Designing a minibinder against a bacterial DUF4832 domain-containing protein

A tryptophan on the face of a beta sheet was the most distinctive residue of this site, lying among small polar side chains and near a strand edge with free backbone groups. The target was a bacterial DUF4832 domain-containing protein, possibly a single domain of it, and the binder was a 63-residue miniprotein. All structures and binding effects described here were predicted by computer, and none was measured in a laboratory.

Target sequence: MKYIFAEALKWRVSSINGKSSPIPEEWRPLVDEWIKKMGYRYVLRTFSYPRVAAPRGELSFTSWWVNKGSSPIYREYPVAFRFRNSETTSRAVLANADIREWRPGDFLYDDTIHVPHIPEGEYLLEIALVTHPLWEEGVDPRPAIKLAIEGRTDEGWYPLGTIQLRNAY

Starting binder sequence: QRKRPKFDVRFQNKNGKTADFVSIHVFEKDGEEETYELALEHAKKFAKKNGYILIEFRIEEEQ

Structure prediction before any mutation:
């Protein structure tokens, strides 16, 4: 990613006038588009899930993504979810995707996660790409990668929608 | 941040059982998108992938 951008800068310096110069302002829109498209750019288009799930149960979902970049990411950042309301914030729940497989183009990502053992109630379901639990022993996974969607919180999570957690009786 | 449009989606499998989902549209940062068409396209792709029949798709009323 950075490599492709660096090569473009070297090409510009050597090809245009034989010396280092700033990007001409009339080219700014094109260069800005190149920067956006260098590397990965993960857009979540739609996320679909059941309105009700059970604590300690399973939650199955379908999601539609686009990588609008030129390559997948090269490190494994797990997809994670958390459940948050005014009284409870769950730990990150890791899903099963390997996002190094998220190559440019659109794709469906369907998965099943385990709902944590948390009180019944209404929760905001949030998503993030998080640090791998094996990278730092004893440190909880935390948001690491910016998605190209609106709604990022200061903590780096992206709210999706509400879900009701009720015990399955 | 903008409210995410929500859609009621119902699928039916080959055995006649149904499943209800809420589908939300997520806005791309600095992008323009057609929210209804994208949500419907997702439902159709998911149904095709799994051999389901999409039997209901409608926008939820805002509260």
């Amino acid at each position: 990613m950075k490599y492709i951008f660096a090569e473009a800068l070297k090409w510009r310096v050597s090809s245009i006038n034989g010396k280092s110069s700033p990007i001409p302002e009339e080219w700014r829109p094109l260069v800005d588009e190149w920067i956006k498209k260098m590397g990965y750019r993960y857009v979540l288009r739609t996320f679909s899930y059941p309105r009700v799930a059970a604590p300690r149960g399973e939650l199955s979902f379908t999601s539609w993504w686009v990588n609008k970049g030129s390559s997948p990411i090269y490190r494994e950042y797990p997809v994670a979810f958390r459940f948050r309301n005014s009284e409870t914030t769950s730990r990150a729940v890791l899903a099963n995707a390997d996002i190094r497989e998220w190559r440019p183009g659109d794709f469906l990502y369907d998965d099943t996660i385990h709902v944590p053992h948390i009180p019944e109630g209404e929760y905001l379901l949030e998503i993030a790409l998080v640090t791998h639990p094996l990278w730092e022993e004893g440190v909880d996974p935390r948001p690491a990668i910016k998605l190209a969607i609106e709604g990022r919180t200061d903590e780096g999570w992206y709210p999706l929608g509400t879900i009701q957690l009720r015990n399955a009786y | 941040q903008r409210k995410r449009p929500k859609f009621d989606v119902r699928f039916q499998n080959k055995n006649g059982k149904t499943a209800d989902f809420v589908s939300i549209h997520v806005f791309e940062k600095d992008g323009e998108e057609e929210t209804y068409e994208l949500a419907l396209e997702h439902a159709k792709k998911f149904a095709k992938k799994n051999g389901y029949i999409l039997i209901e798709f409608r926008i939820e009323e805002e509260q």

In the starting model, the binder's second strand and the loop after it ran along the target's edge, with binder Val22, Ile24 and Val26 making backbone hydrogen bonds to target Tyr49, Phe47 and Arg45. The binder's helix lay across the sheet, covering target Trp64 and Thr62 and reaching Leu108 and Asp110. Salt bridges ringed this area. Each design below made one mutation in the template, meaning the best binder up to that point, and was compared with it.

The first design, Leu38Phe, changed a helix residue that rested against target Trp64. The mutation was predicted to be helpful, and this design became the template. Phe38 kept the contact with Trp64 and also reached target Arg45. An aromatic ring offers a broad, flat surface to both a tryptophan and an arginine, which probably outweighed the loss of a salt bridge between binder Lys45 and target Asp106.

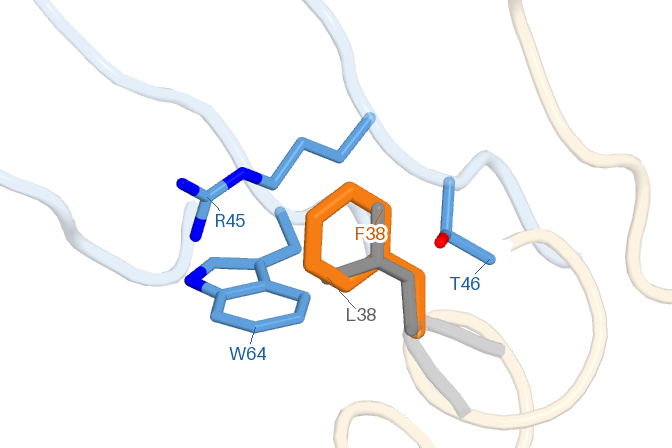
Leu38Phe beside target Arg45, Thr46 and Trp64, with the old side chain in gray, the new one in orange and the target's residues in blue. Here and below, any dashes link polar atoms that lie close in one sampled model; some don't hold up in repeat predictions, and the text doesn't count them.

One helical turn along, His42Phe replaced a histidine that sat against target Thr46, Thr62, Ser63 and Trp64 and hydrogen bonded to Thr62. This was expected to hurt binding badly, so His42 stayed. The phenylalanine touched only Trp64 and Leu108, and binder Glu41 and Lys45 both lost contact with Trp64. This patch is rich in hydroxyl groups, and a ring with no hydrogen-bonding atoms was probably a poor match for it.

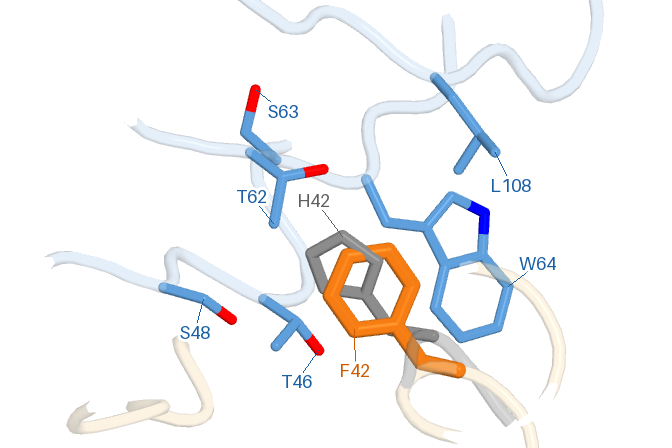
His42Phe with target Thr46, Ser48, Thr62, Ser63, Trp64 and Leu108.

Lys6Ser shortened a residue on the binder's first strand that only grazed target Thr162. The prediction was that it would be harmless, though no improvement, and the template kept its lysine. Ser6 had no lasting contact with the target. The lysine had apparently contributed little at this margin of the interface.

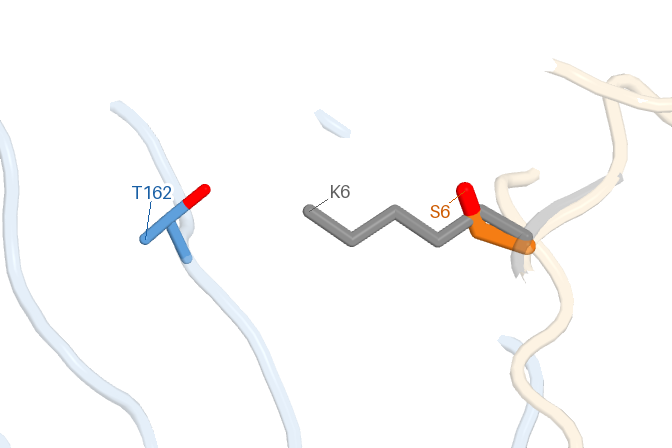
Lys6Ser near target Thr162.

In the binder's N-terminal loop, Arg2 formed a salt bridge with target Glu150, and the next design made the mutation Arg2Tyr. It was predicted to be harmful and was not adopted. The tyrosine lay against Glu150 and Gly151, while binder Arg4 gained contact with target Leu160 and binder Val26 with target Arg45. The added surface contact seemingly did not repay the loss of a positive charge beside the glutamate.

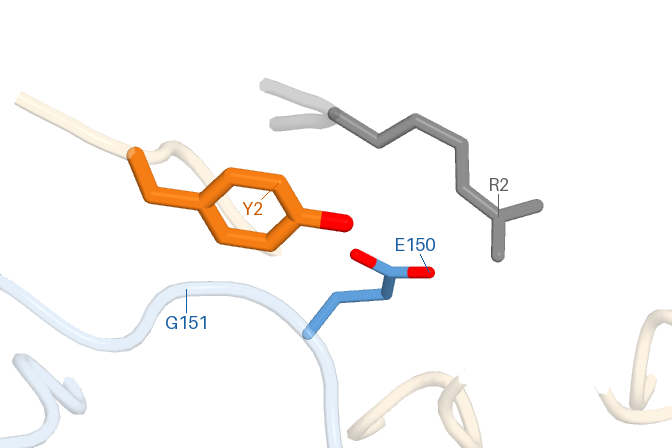
Arg2Tyr with target Glu150 and Gly151, the old binder laid onto the new pose.

Phe38Gln returned to the helix position whose ring lay against target Arg45 and Trp64. Here the change was expected to hurt a great deal, and Phe38 was retained. The glutamine made no stable contact with the target, and the binder shifted its pose. Binder Phe46 now reached Trp64 and Leu108, while binder Arg4 gave up its hydrogen bonds to the target backbone and took over the Glu150 salt bridge from Arg2. With phenylalanine ahead of leucine and glutamine far behind phenylalanine, position 38 appeared to need a large nonpolar surface to seat the helix on the tryptophan.

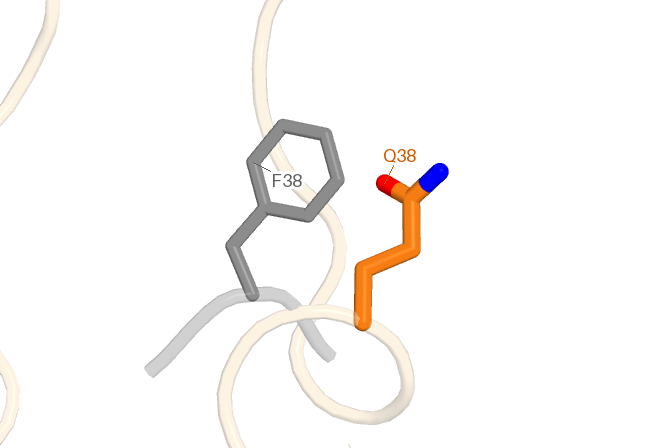
Phe38Gln, with the old binder laid onto the new pose and no target residue close enough to be drawn.

Lys29Leu altered the loop after the binder's second strand. The lysine touched target Ala148 and Ile149, and its backbone hydrogen bonded to target Arg41 and Ala148. The swap was predicted to be neutral, leaving the template as it was. Leu29 reproduced all of those contacts, and binder Lys49 picked up a contact with target Leu108. Backbone bonds do not require a particular side chain, and leucine could plausibly stand in for the hydrocarbon stem of lysine, so the charge seemed dispensable.

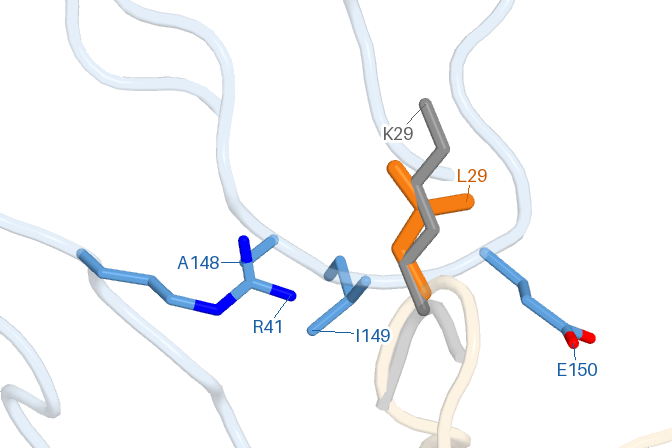
Lys29Leu with target Arg41, Ala148, Ile149 and Glu150.

Back on the helix, Phe46Val removed a ring that lay over target Thr62 and Asp110. The models predicted this to be very harmful, and it was set aside. Val46 still touched Thr62 but no longer reached Asp110. The smaller side chain probably left a gap between helix and sheet, and valine's branching next to the backbone also makes it a relatively poor helix former.

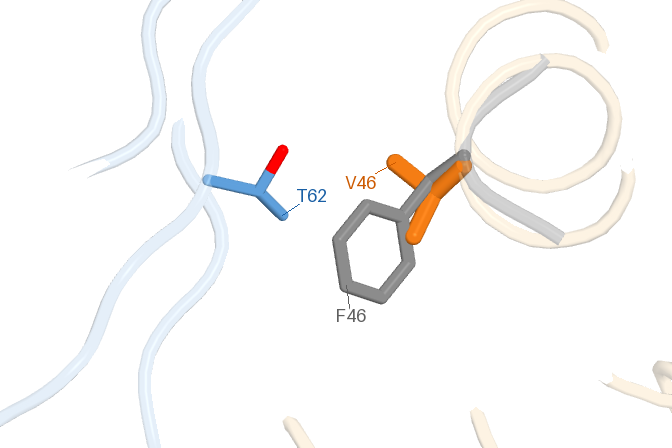
Phe46Val with target Thr62, the old binder laid onto the new pose.

Val26Gln changed the loop residue that nestled against target Leu44 and Ile149 while sharing a backbone hydrogen bond with target Arg45. A large loss of predicted binding marked this mutation as harmful, and the valine remained. Gln26 kept the same neighbors and the same backbone bond, while binder Arg4 moved its hydrogen bond from the backbone of Glu150 to that of Leu160. The likely trouble was chemical: a polar amide pressed between leucine and isoleucine gives up its water without finding a side-chain partner in return.

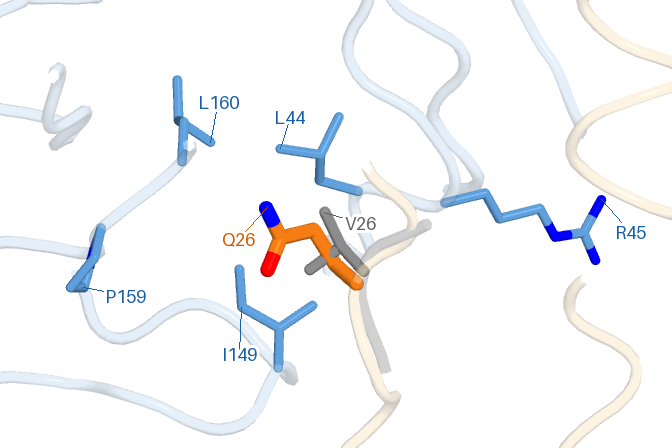
Val26Gln with target Leu44, Arg45, Ile149, Pro159 and Leu160.

Near the end of the binder's helix, Lys49 formed a salt bridge with target Asp110. Lys49Arg, which preserved the charge, was expected to hurt severely and was not kept. The arginine maintained the salt bridge and added a contact with target Leu108, so the contacts did not explain the result.

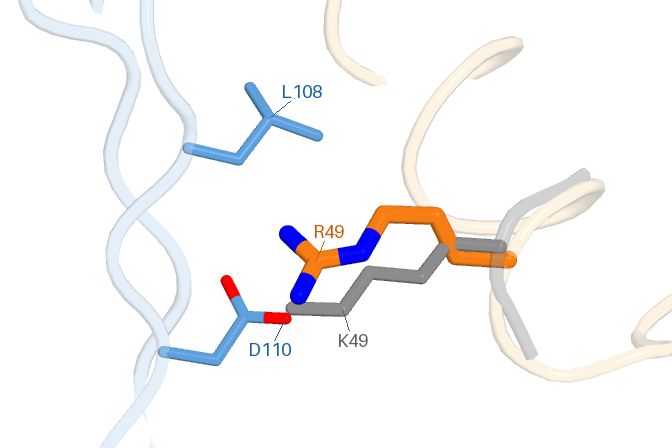
Lys49Arg with target Leu108 and Asp110.

Lys49Ser put a short, uncharged side chain in place of the same partner for Asp110. It was also predicted to be strongly harmful, and the template again kept Lys49. The serine merely brushed Leu108, and the salt bridge was gone. That loss was a plausible cause, but the arginine result showed that charge alone was not enough. The position may have depended on lysine's slender shape as well.

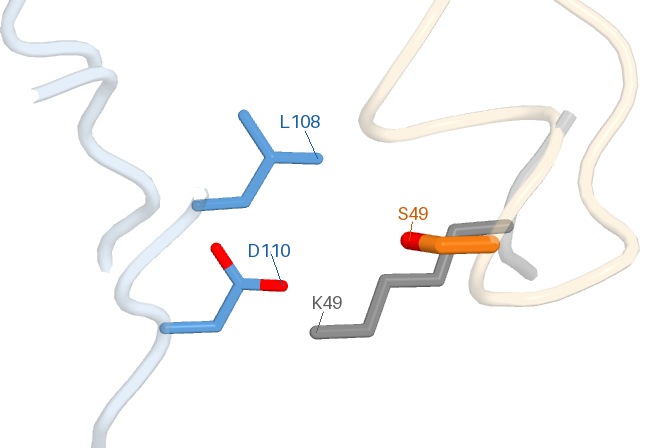
Lys49Ser with target Leu108 and Asp110.

Ile24Val trimmed one carbon from the middle of the binder's second strand, where the isoleucine met target Phe47 and Leu160 and its backbone paired with that of Phe47. This was expected to hurt, so Ile24 was left in place. Val24 retained both neighbors and the backbone bond, and binder Arg4 gained a contact with Leu160. Valine suits a strand well, which suggested that the cost came from filling this hydrophobic spot less completely.

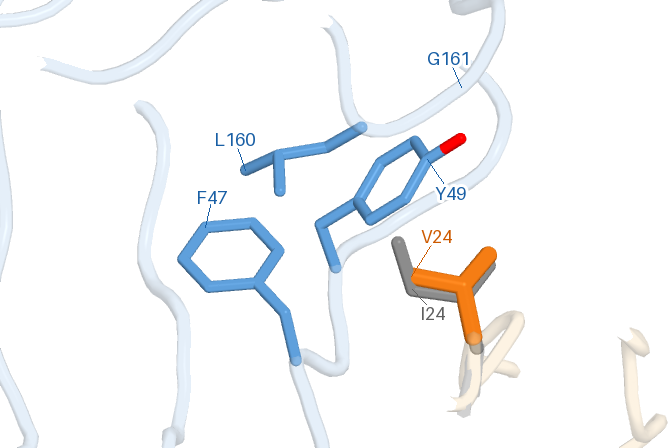
Ile24Val with target Phe47, Tyr49, Leu160 and Gly161.

Earlier on the same strand, Phe21Leu replaced a ring that rested on target Ser48 and Tyr49. The mutation was predicted to be harmful and went no further. Leu21 made only glancing contact with the target from Ser48 to Arg51, and the pose shifted. Some contacts appeared elsewhere, including binder His42 with target Arg45, but the salt bridges from binder Arg2 to Glu150 and from binder Asp8 to Arg51 were lost. The flat ring probably steadied this end of the strand pairing in a way that leucine could not.

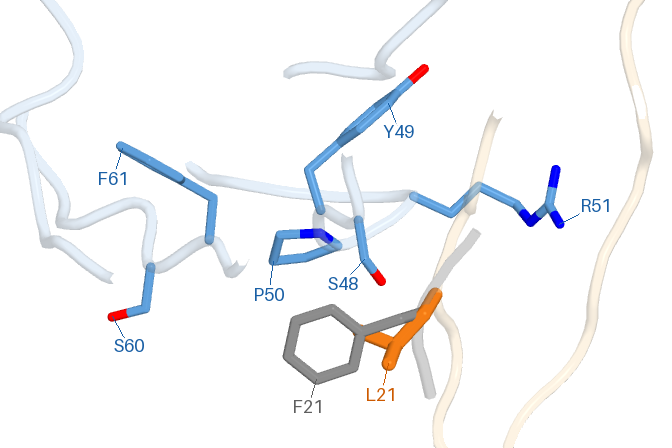
Phe21Leu with target Ser48, Tyr49, Pro50 and Arg51.

Ala19Val enlarged a residue on the second strand that had no persistent contact with the target. It was expected to help, and the design became the new template, carrying Val19 together with Phe38. The valine did not settle against the target either, but nearby binder Phe21 gained a contact with target Thr62. Any benefit was therefore probably indirect. Valine favors strand geometry more than alanine does, and it may have firmed up the strand that presented Phe21.

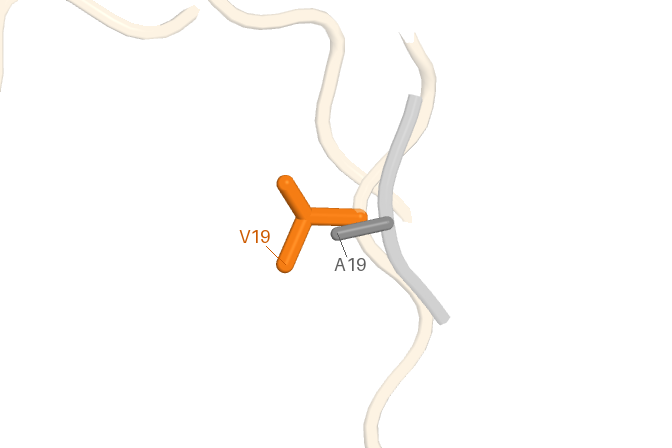
Ala19Val, with no target residue close enough to be drawn.

Lys49Arg was then made on the new template, in which the lysine still paired with target Asp110. Once more it was predicted to be harmful, though less so than before, and it was not carried forward. Arg49 held the salt bridge, touched Leu108 and added a hydrogen bond to target Thr62. The contacts again gave no explanation, although the bulkier guanidinium group may have fitted awkwardly between helix and sheet.

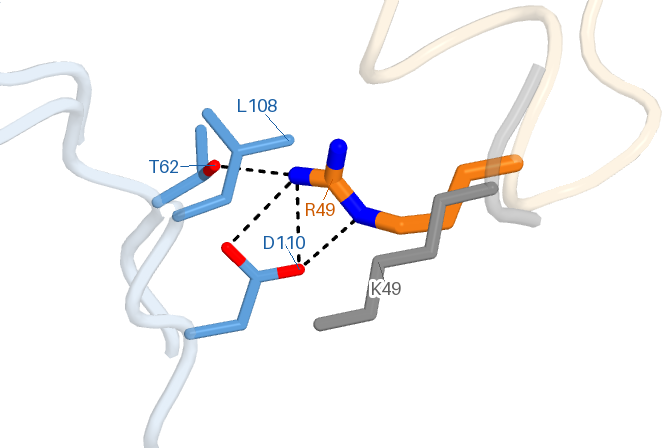
Lys49Arg with target Thr62, Leu108 and Asp110.

His42Phe was also repeated on this template, where the histidine hydrogen bonded to target Thr46 and Thr62 and lay against Ser63 and Trp64 as well. The substitution was expected to hurt substantially, and His42 was kept. This time the phenylalanine touched all of the histidine's neighbors, plus Leu108, but its side chain could make no hydrogen bonds. Binder His25 gained a bond to the backbone of target Arg45, whereas binder Lys45 lost Trp64 and Leu108 and binder Phe46 lost Asp110. Both attempts suggested that phenylalanine left threonine hydroxyls without a partner and disturbed the neighboring helix residues.

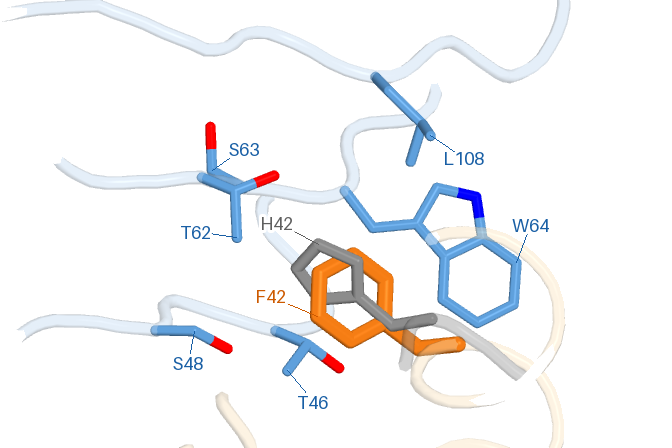
His42Phe with target Thr46, Ser48, Thr62, Ser63, Trp64 and Leu108.

Ser23Ile changed a small residue on the second strand that hydrogen bonded to target Ser48. Predicted to be harmful, it left the template unchanged. The isoleucine lay against Thr46 and Ser48 without that bond, although the backbone of binder Val22 gained one to Ser48. As at position 42, a nonpolar side chain seemed ill suited to the target's hydroxyl groups.

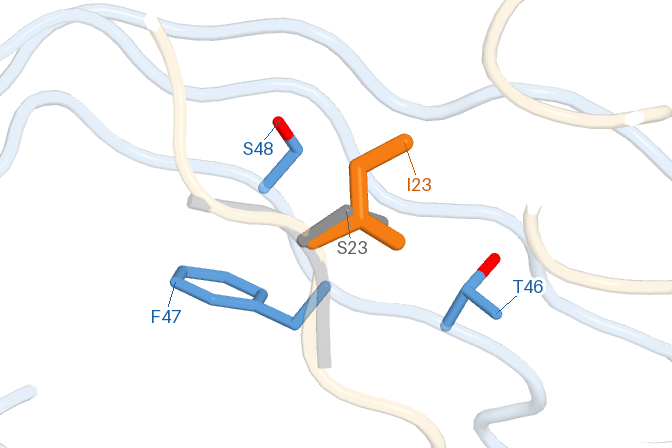
Ser23Ile with target Thr46, Phe47 and Ser48.

The best design overall combined Leu38Phe and Ala19Val. It was predicted to bind far better than the starting binder, and its interface was modelled with confidence.

Final binder sequence: QRKRPKFDVRFQNKNGKTVDFVSIHVFEKDGEEETYEFALEHAKKFAKKNGYILIEFRIEEEQ

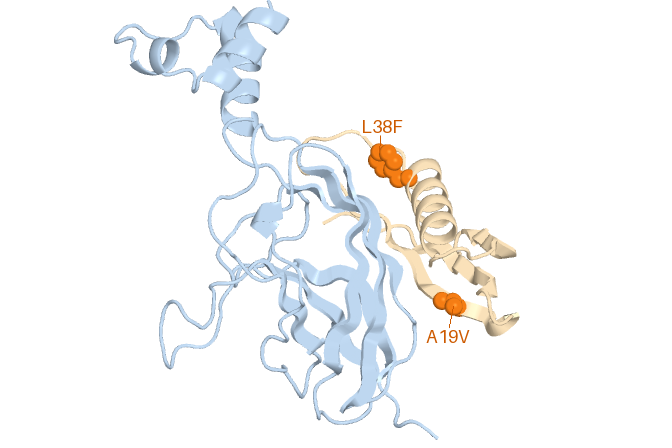
The whole final complex, with the target in pale blue, the binder in pale orange and the side chains that differ from the start as orange spheres.

Taken together, the predictions favored a binder that paired its backbone with the target's edge from Arg45 to Tyr49 and laid a helix across Trp64 and Thr62. On the helix, they favored an aromatic ring at binder position 38 against Trp64 and Arg45, histidine at 42 to bond with the threonines, a large ring at 46, and lysine specifically at 49 opposite Asp110. Along the strand and its loop, they favored phenylalanine at 21, a small hydrogen-bonding residue at 23, isoleucine at 24 against Phe47 and Leu160, and a nonpolar residue at 26 against Leu44 and Ile149. A positive charge at binder position 2 suited target Glu150, and valine at 19 appeared to support the interface indirectly. Binder positions 6 and 29 tolerated the substitutions tried.

The changes the predictions disfavored were polar side chains at binder positions 26 and 38, nonpolar ones at 23 and 42, and smaller ones at 21, 24 and 46. Additional contacts were no guarantee of better predicted binding, as arginine at 49 showed on both templates.